The binder covered a patch on the ribosomal subunit interface protein from Sinobacterium where two helices, several loops and a little of a strand came together. The surface mixed acidic side chains and an arginine with aromatic rings and a few small residues.

The target sequence: MQKQLQLVFNHVESSDGLKELAATLLEKIESLNSDITSCHIVFAAEPNHQFSVTIEMQAMHNAFESTATDADAYSALRQAFKKLNRILQDHSGKLRASRYDSEQPVVEEPYDTDQEEAVA

The starting design, a 72-residue minibinder: PLEEVRRLLERWAGEDAEWYLANYRGFLRELKRLRGSPAFRSEYDYARRFFARSFSEEQVDALFRRMRRELQ

This is the structural model for those sequences.
Amino acid sequence: MQKQLQLVFNHVESSDGLKELAATLLEKIESLNSDITSCHIVFAAEPNHQFSVTIEMQAMHNAFESTATDADAYSALRQAFKKLNRILQDHSGKLRASRYDSEQPVVEEPYDTDQEEAVA
Amino acid sequence: PLEEVRRLLERWAGEDAEWYLANYRGFLRELKRLRGSPAFRSEYDYARRFFARSFSEEQVDALFRRMRRELQ
């Protein structure tokens, strides 16, 4: 039972080409980012000659989501993965920054000392 | 090459031509990617059904004769 990549087609006929593209794009994003554990994709037809693609991804012990719309479902899928990659890369940067901040919790001003000054 | 397809779609679909052209481009790109794959024929038939909802079989044949030329 494969549970890593799940695709849902809402009001859209399923497409083997979209399934293959999604698998290819997931493989690429896995090569650029670590700790991806699941990927859930919804393809939907929207009003006004649009297709929407929503990707929900579990990665780095967090949940991430991207959405894109385009007249062309393949383009929407590529755009959603591109946005998701940017989101994952930004999160990786925040994790690195957060670890540095946590290493130096040296300021004790949020208690006693600063409170004495504020009370005066 | 896409300018002739655009002209056909403008004649047949008027203001909707741009979104039909966008989908034609998308299918062409993906069918090129899928050459030699088991999914090629399935996706080709899917693409034909997409256009067949709005166009006659003769119109769809004209679109796909051009697409096949690009896929060579």
């Amino acid at each position: 039972m494969q549970k890593q990549l799940q695709l849902v087609f809402n009001h859209v006929e399923s497409s083997d080409g979209l399934k293959e593209l999604a698998a290819t794009l997931l493989e690429k994003i896995e090569s650029l980012n670590s700790d991806i554990t699941s990927c859930h994709i919804v393809f939907a037809a929207e009003p006004n000659h649009q297709f929407s693609v929503t990707i929900e991804m579990q990665a780095m012990h967090n949940a991430f989501e991207s959405t894109a719309t385009d007249a062309d479902a393949y383009s929407a899928l590529r755009q959603a993965f591109k946005k998701l990659n940017r989101i994952l890369q930004d999160h990786s940067g925040k994790l690195r920054a957060s670890r540095y901040d946590s290493e130096q919790p040296v300021v004790e001003e949020p208690y006693d000392t600063d409170q004495e000054e504020a009370v005066a | 090459p896409l300018e002739e397809v655009r002209r056909l779609l403008e004649r047949w679909a008027g203001e909707d031509a741009e979104w039909y052209l966008a989908n034609y481009r998308g299918f062409l790109r993906e069918l090129k990617r899928l050459r030699g794959s088991p999914a090629f024929r399935s996706e080709y038939d899917y693409a034909r059904r997409f256009f067949a909802r709005s166009f006659s079989e003769e119109q769809v044949d004209a679109l796909f004769r051009r697409m096949r030329r690009e896929l060579q």

The binder's second helix ran past target H49, A71, Y74 and R78 and on to E20, while its third helix lay along the target stretch from E13 to G17. All the structures here were modeled, and the binding outcomes were predicted from them, not measured. Each variant made one swap in the current lead, initially the starting design.

For the D16→V variant, we'd expect weaker binding than the starting design's. Binder D16, in the second helix, had hydrogen-bonded to target H49 and rested against it. Valine cannot make that bond, which may have mattered, though the variant gave no reliable pose to check.

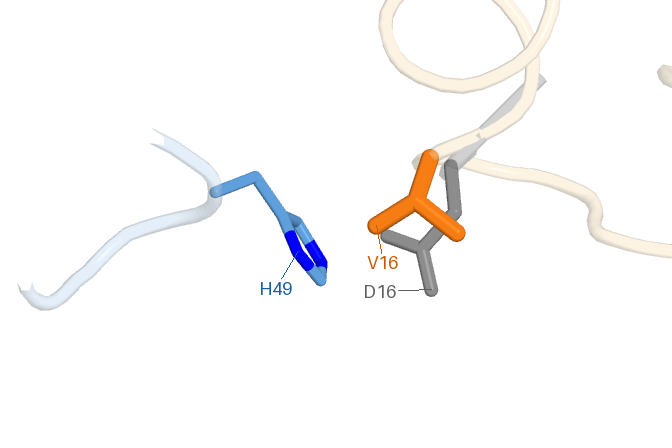
D16→V near target H49, overlaid on the earlier pose, with the old side chain gray, the new one orange and target residues blue. Dashes in these pictures mark polar contacts in a single prediction; the text counts only contacts that most of the models share.

Variant E43→D behaved as a poorer binder in the predictions. From the third helix, binder E43 had hydrogen-bonded to target S15, Y74 and the backbone of G17. Aspartate keeps the charge but is one carbon shorter, so it plausibly fell short of those partners. Its placement was uncertain.

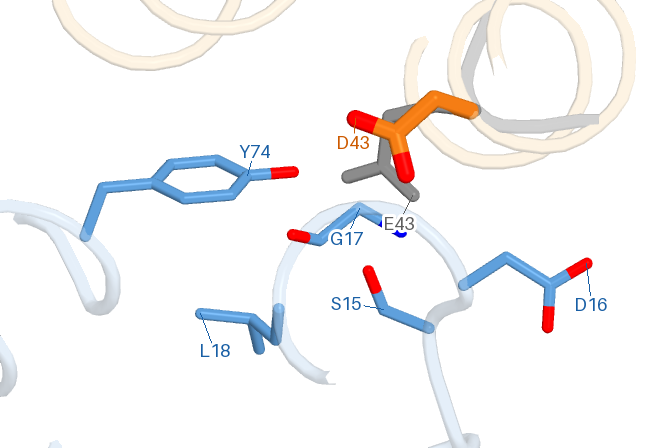
E43→D overlaid on the earlier pose, with target S15, G17 and Y74.

With G26→S, the modeled complex strengthened. The glycine, in the binder's second helix, had only grazed target D72 and Y74. Serine nestled against both and hydrogen-bonded to D72, and binder N23 gained a contact with D72 too. A small hydroxyl-bearing side chain seemed to suit this gap beside an acid. This variant became the current lead.

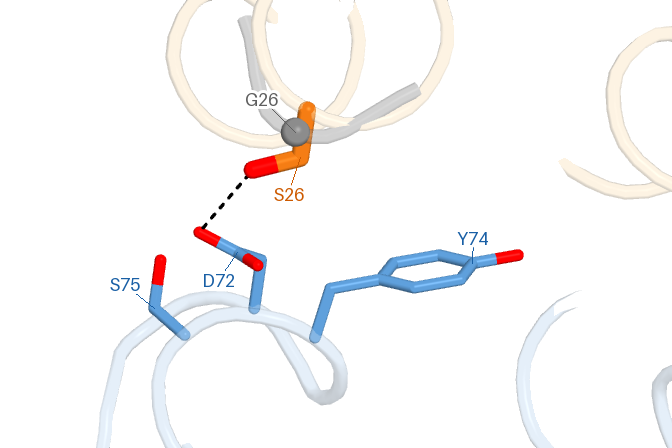
G26→S with target D72, Y74 and S75.

Introduced into this lead, E43→T severely impaired predicted binding, and no dependable pose emerged. Threonine can form hydrogen bonds, but it is short and uncharged. As with aspartate, the likely problem was that it could not span target S15, G17 and Y74 as glutamate had.

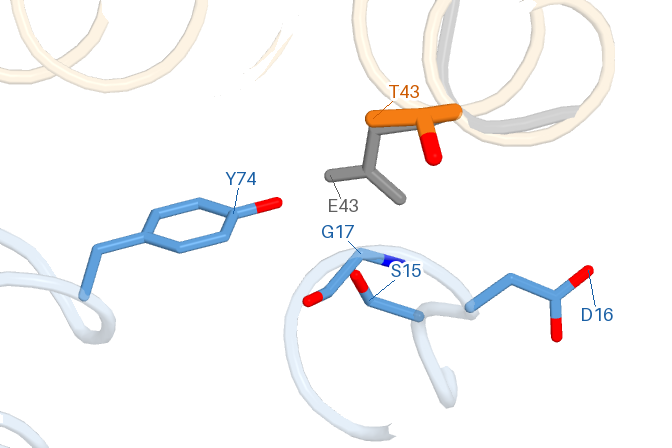
E43→T overlaid on the earlier pose, with target S15, G17 and Y74.

Once F27→M was made, the binder was predicted to hold the target far more loosely. Binder F27, in the second helix, had packed against target Y74. Methionine is also hydrophobic, but a flexible chain may be a poor substitute for a flat ring against tyrosine. The model could not place this variant with confidence.

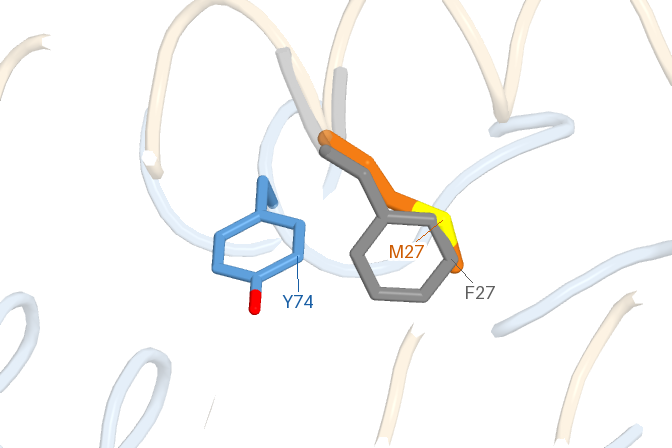
F27→M with target Y74.

For R53→N, we'd expect much weaker binding than the current lead's. Binder R53, in the third helix, had formed a salt bridge with E13 on a target loop. Asparagine has neither the charge nor the reach, a likely explanation even though the new pose was unreliable.

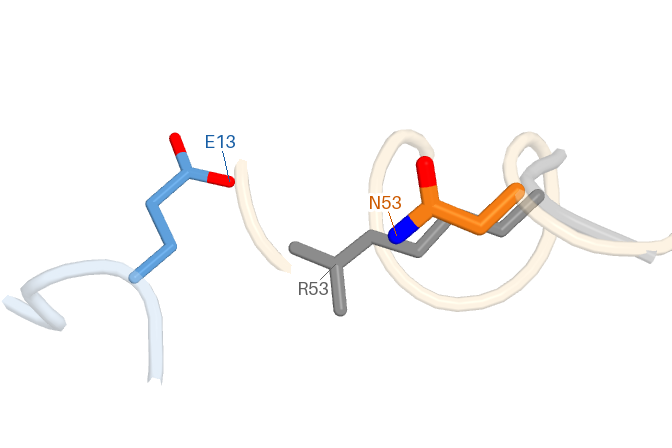
R53→N with target E13.

The L34→R variant came out of the modeling as a badly compromised binder. Leucine, late in the binder's second helix, had leaned on target E20. An arginine might in principle pair with that glutamate, but no trustworthy pose showed it doing so. Perhaps the site needed leucine's compact, nonpolar shape.

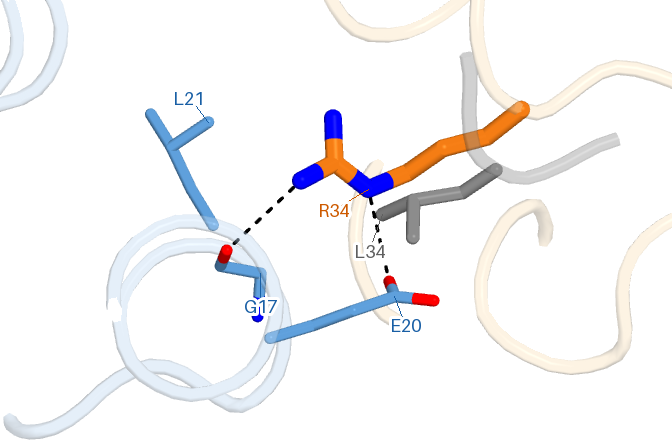
L34→R with target G17, E20 and L21.

Owing to E30→D, the predicted complex weakened sharply. Binder E30, in the second helix, had done two jobs, lying against target Y74 and forming a salt bridge with R78. The pose became uncertain, but the result suggested that the charge needed glutamate's length to be useful.

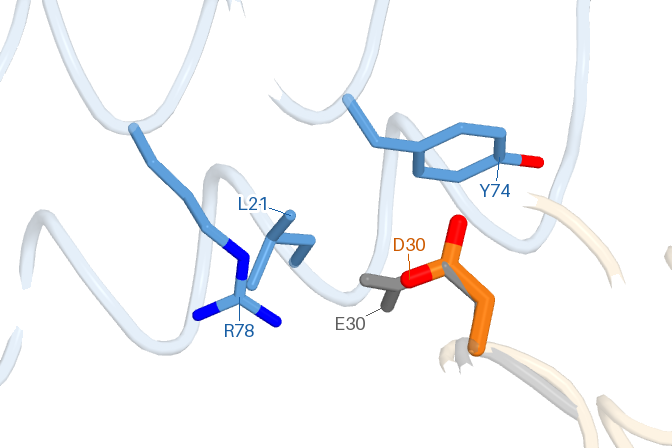
E30→D overlaid on the earlier pose, with target L21, Y74 and R78.

Placed at the same position, E30→Y also greatly reduced predicted binding, again without a clear pose. Tyrosine offered plenty of surface for target Y74 but added bulk and had no charge for R78. Together, the two swaps pointed to a need for both glutamate's size and its charge.

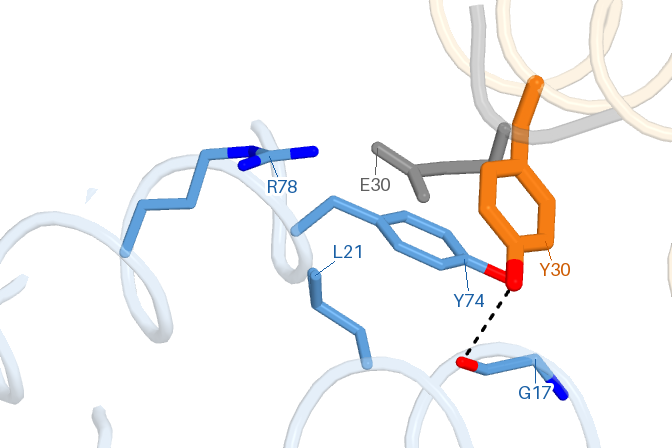
E30→Y with target L21, Y74 and R78.

With W19→F in place, the binder gripped the target more tightly in the model. The tryptophan, in the second helix, had packed against target H49, F51 and A71 and hydrogen-bonded to the backbones of H49 and A71. Phenylalanine kept all three packing partners and gave up the hydrogen bonding. The contacts alone did not explain the gain, though the smaller ring may have fitted more comfortably. The current lead now carried S26 and F19.

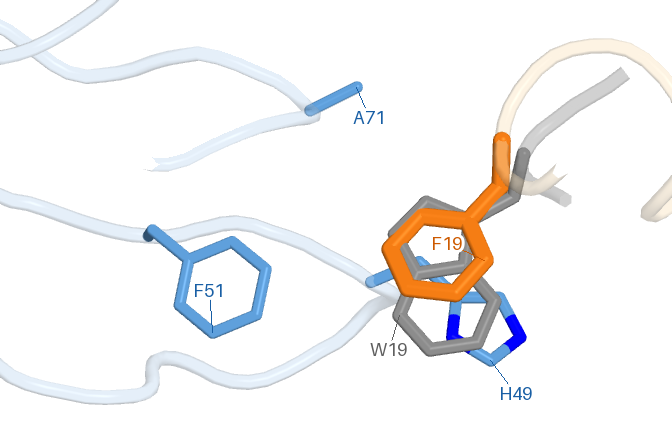
W19→F with target H49, F51 and A71.

For D16→V, tried again in this newer background, we'd expect binding on par with the current lead's. Valine traded the binder aspartate's hydrogen bond to target H49 for packing against the same residue. The swap had hurt the starting design, so perhaps the intervening changes made that bond less necessary. The lead kept its aspartate.

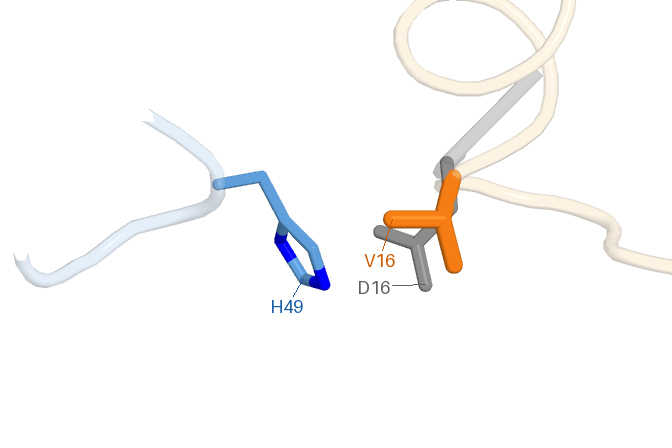
D16→V with target H49.

Variant R53→H behaved as a weaker binder in the predictions. The salt bridge to target E13 disappeared, and histidine found no lasting contact in its place. Like asparagine, it is shorter than arginine, and it is mostly uncharged at neutral pH, which supported the idea that this position needed a long, positive side chain.

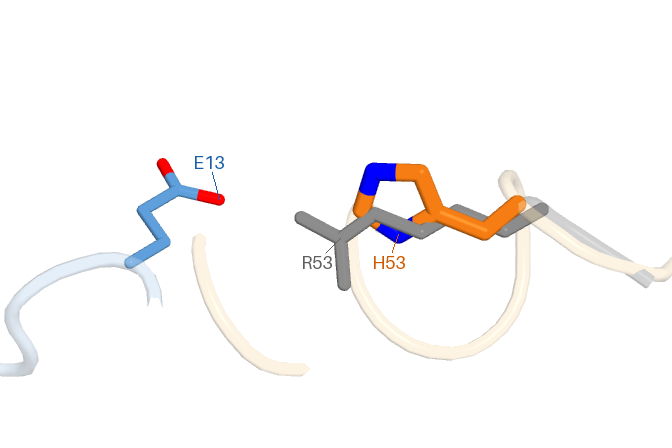
R53→H with target E13.

With D16→K, the modeled complex became much weaker. Lysine lost the binder's hydrogen bond to target H49 and hardly brushed that residue. Valine had just done without the bond, so its loss was probably not the whole story. Lysine's failure to pack there instead, or its positive charge, may have added to the cost.

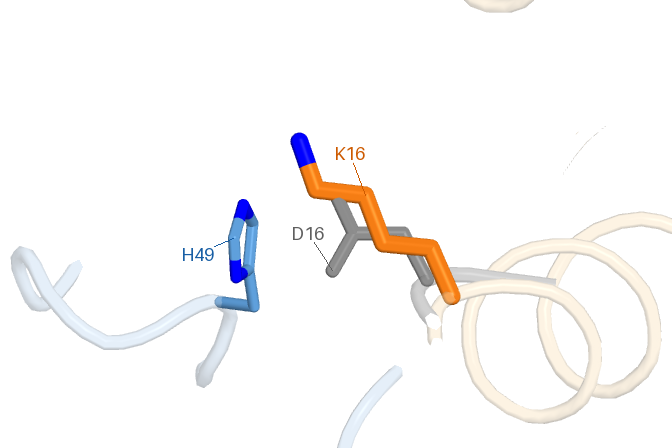
D16→K with target H49.

When introduced into the binder's third helix, A39→I greatly improved predicted binding. Alanine had touched only target E20, while isoleucine packed against both E20 and target D16. Even acidic residues have carbon stems to pack against, and the larger side chain probably filled spare room beside them. Binder R33 lost its hydrogen bond to the backbone of target G17, but the net result was still favorable. I39 joined S26 and F19 in the current lead.

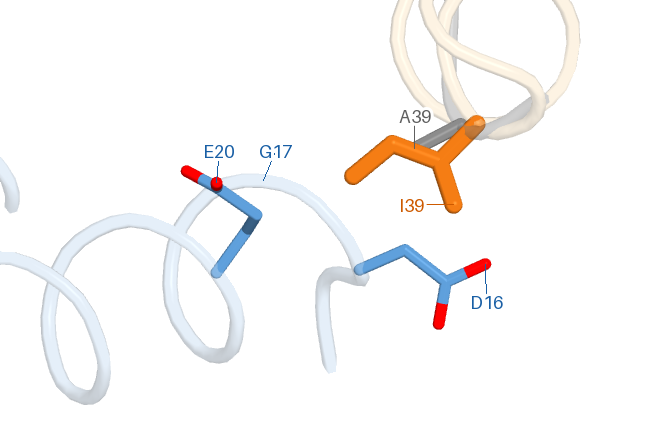
A39→I with target D16, G17 and E20.

Once R29→L was made, the binder was expected to bind more loosely. Binder R29, in the second helix, had lain against target R78 despite their matching positive charges. Leucine removed that potential repulsion but made no steady contact with the target. The packing of the long arginine was apparently worth more than the charge cost.

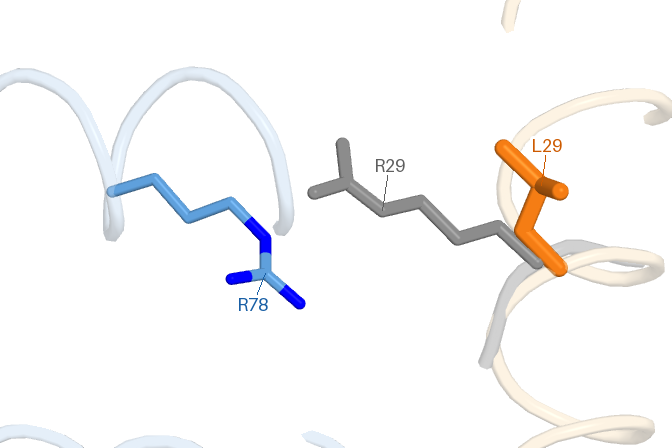
R29→L with target R78.

For L34→F, we'd expect far weaker binding than the current lead's. Phenylalanine kept the position facing target E20 hydrophobic, yet the model found no convincing pose. Both it and the earlier arginine are larger than leucine, so limited room was an explanation that fitted both.

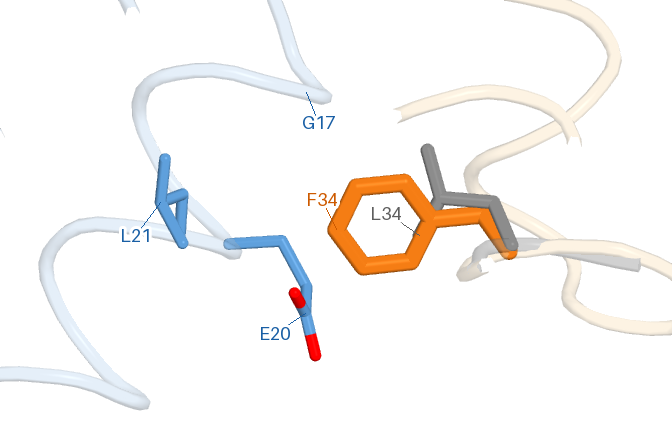
L34→F overlaid on the earlier pose, with target G17, E20 and L21.

Variant Y46→E was predicted to be a much poorer binder, with its placement in doubt. From the third helix, binder Y46 had covered target E13, S14 and S15 and hydrogen-bonded to the E13 backbone. Glutamate removed that broad ring and brought a negative charge toward an acidic stretch, and either could have been costly.

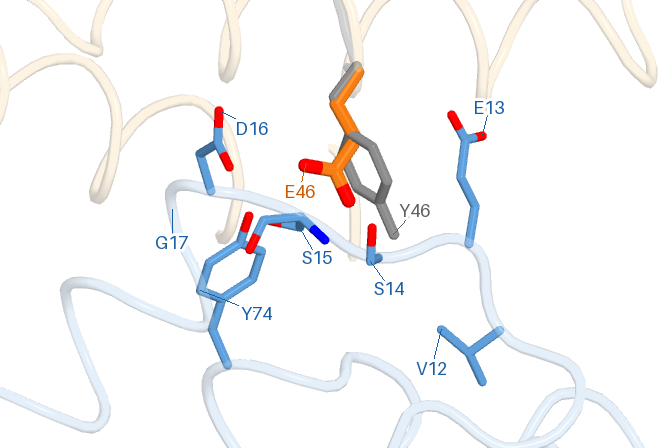
Y46→E overlaid on the earlier pose, with target E13, S14 and S15.

The best design overall combined G26→S, W19→F and A39→I. It was predicted to bind far better than the starting design, with a confidently modeled interface.

Its sequence: PLEEVRRLLERWAGEDAEFYLANYRSFLRELKRLRGSPIFRSEYDYARRFFARSFSEEQVDALFRRMRRELQ

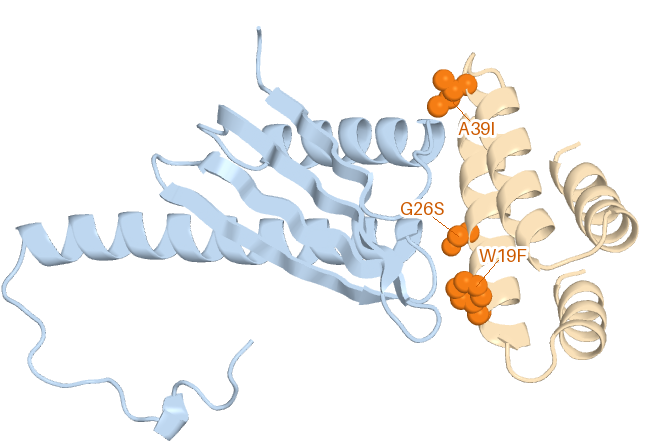
The final complex, with the target pale blue, the binder pale orange and the side chains changed from the start as orange spheres.

On the binder's second helix, the predictions favored phenylalanine at 19 against target H49, F51 and A71, a small hydrogen-bonding serine at 26 beside target D72, and an aromatic ring at 27 against target Y74. They preferred a full-length glutamate at 30 and an arginine at 29, both meeting target R78, and a compact leucine at 34 against target E20. Binder position 16 accepted aspartate or, in a later background, valine, but not lysine.

On the third helix, they favored isoleucine at 39 over target D16 and E20, glutamate at 43 to reach target S15, G17 and Y74, tyrosine at 46 across the E13 to S15 loop, and arginine at 53 to pair with target E13. They argued against shortening those long charged side chains, replacing the rings at 27 and 46 with flexible chains, crowding position 34, or giving up a contact just to separate two like charges.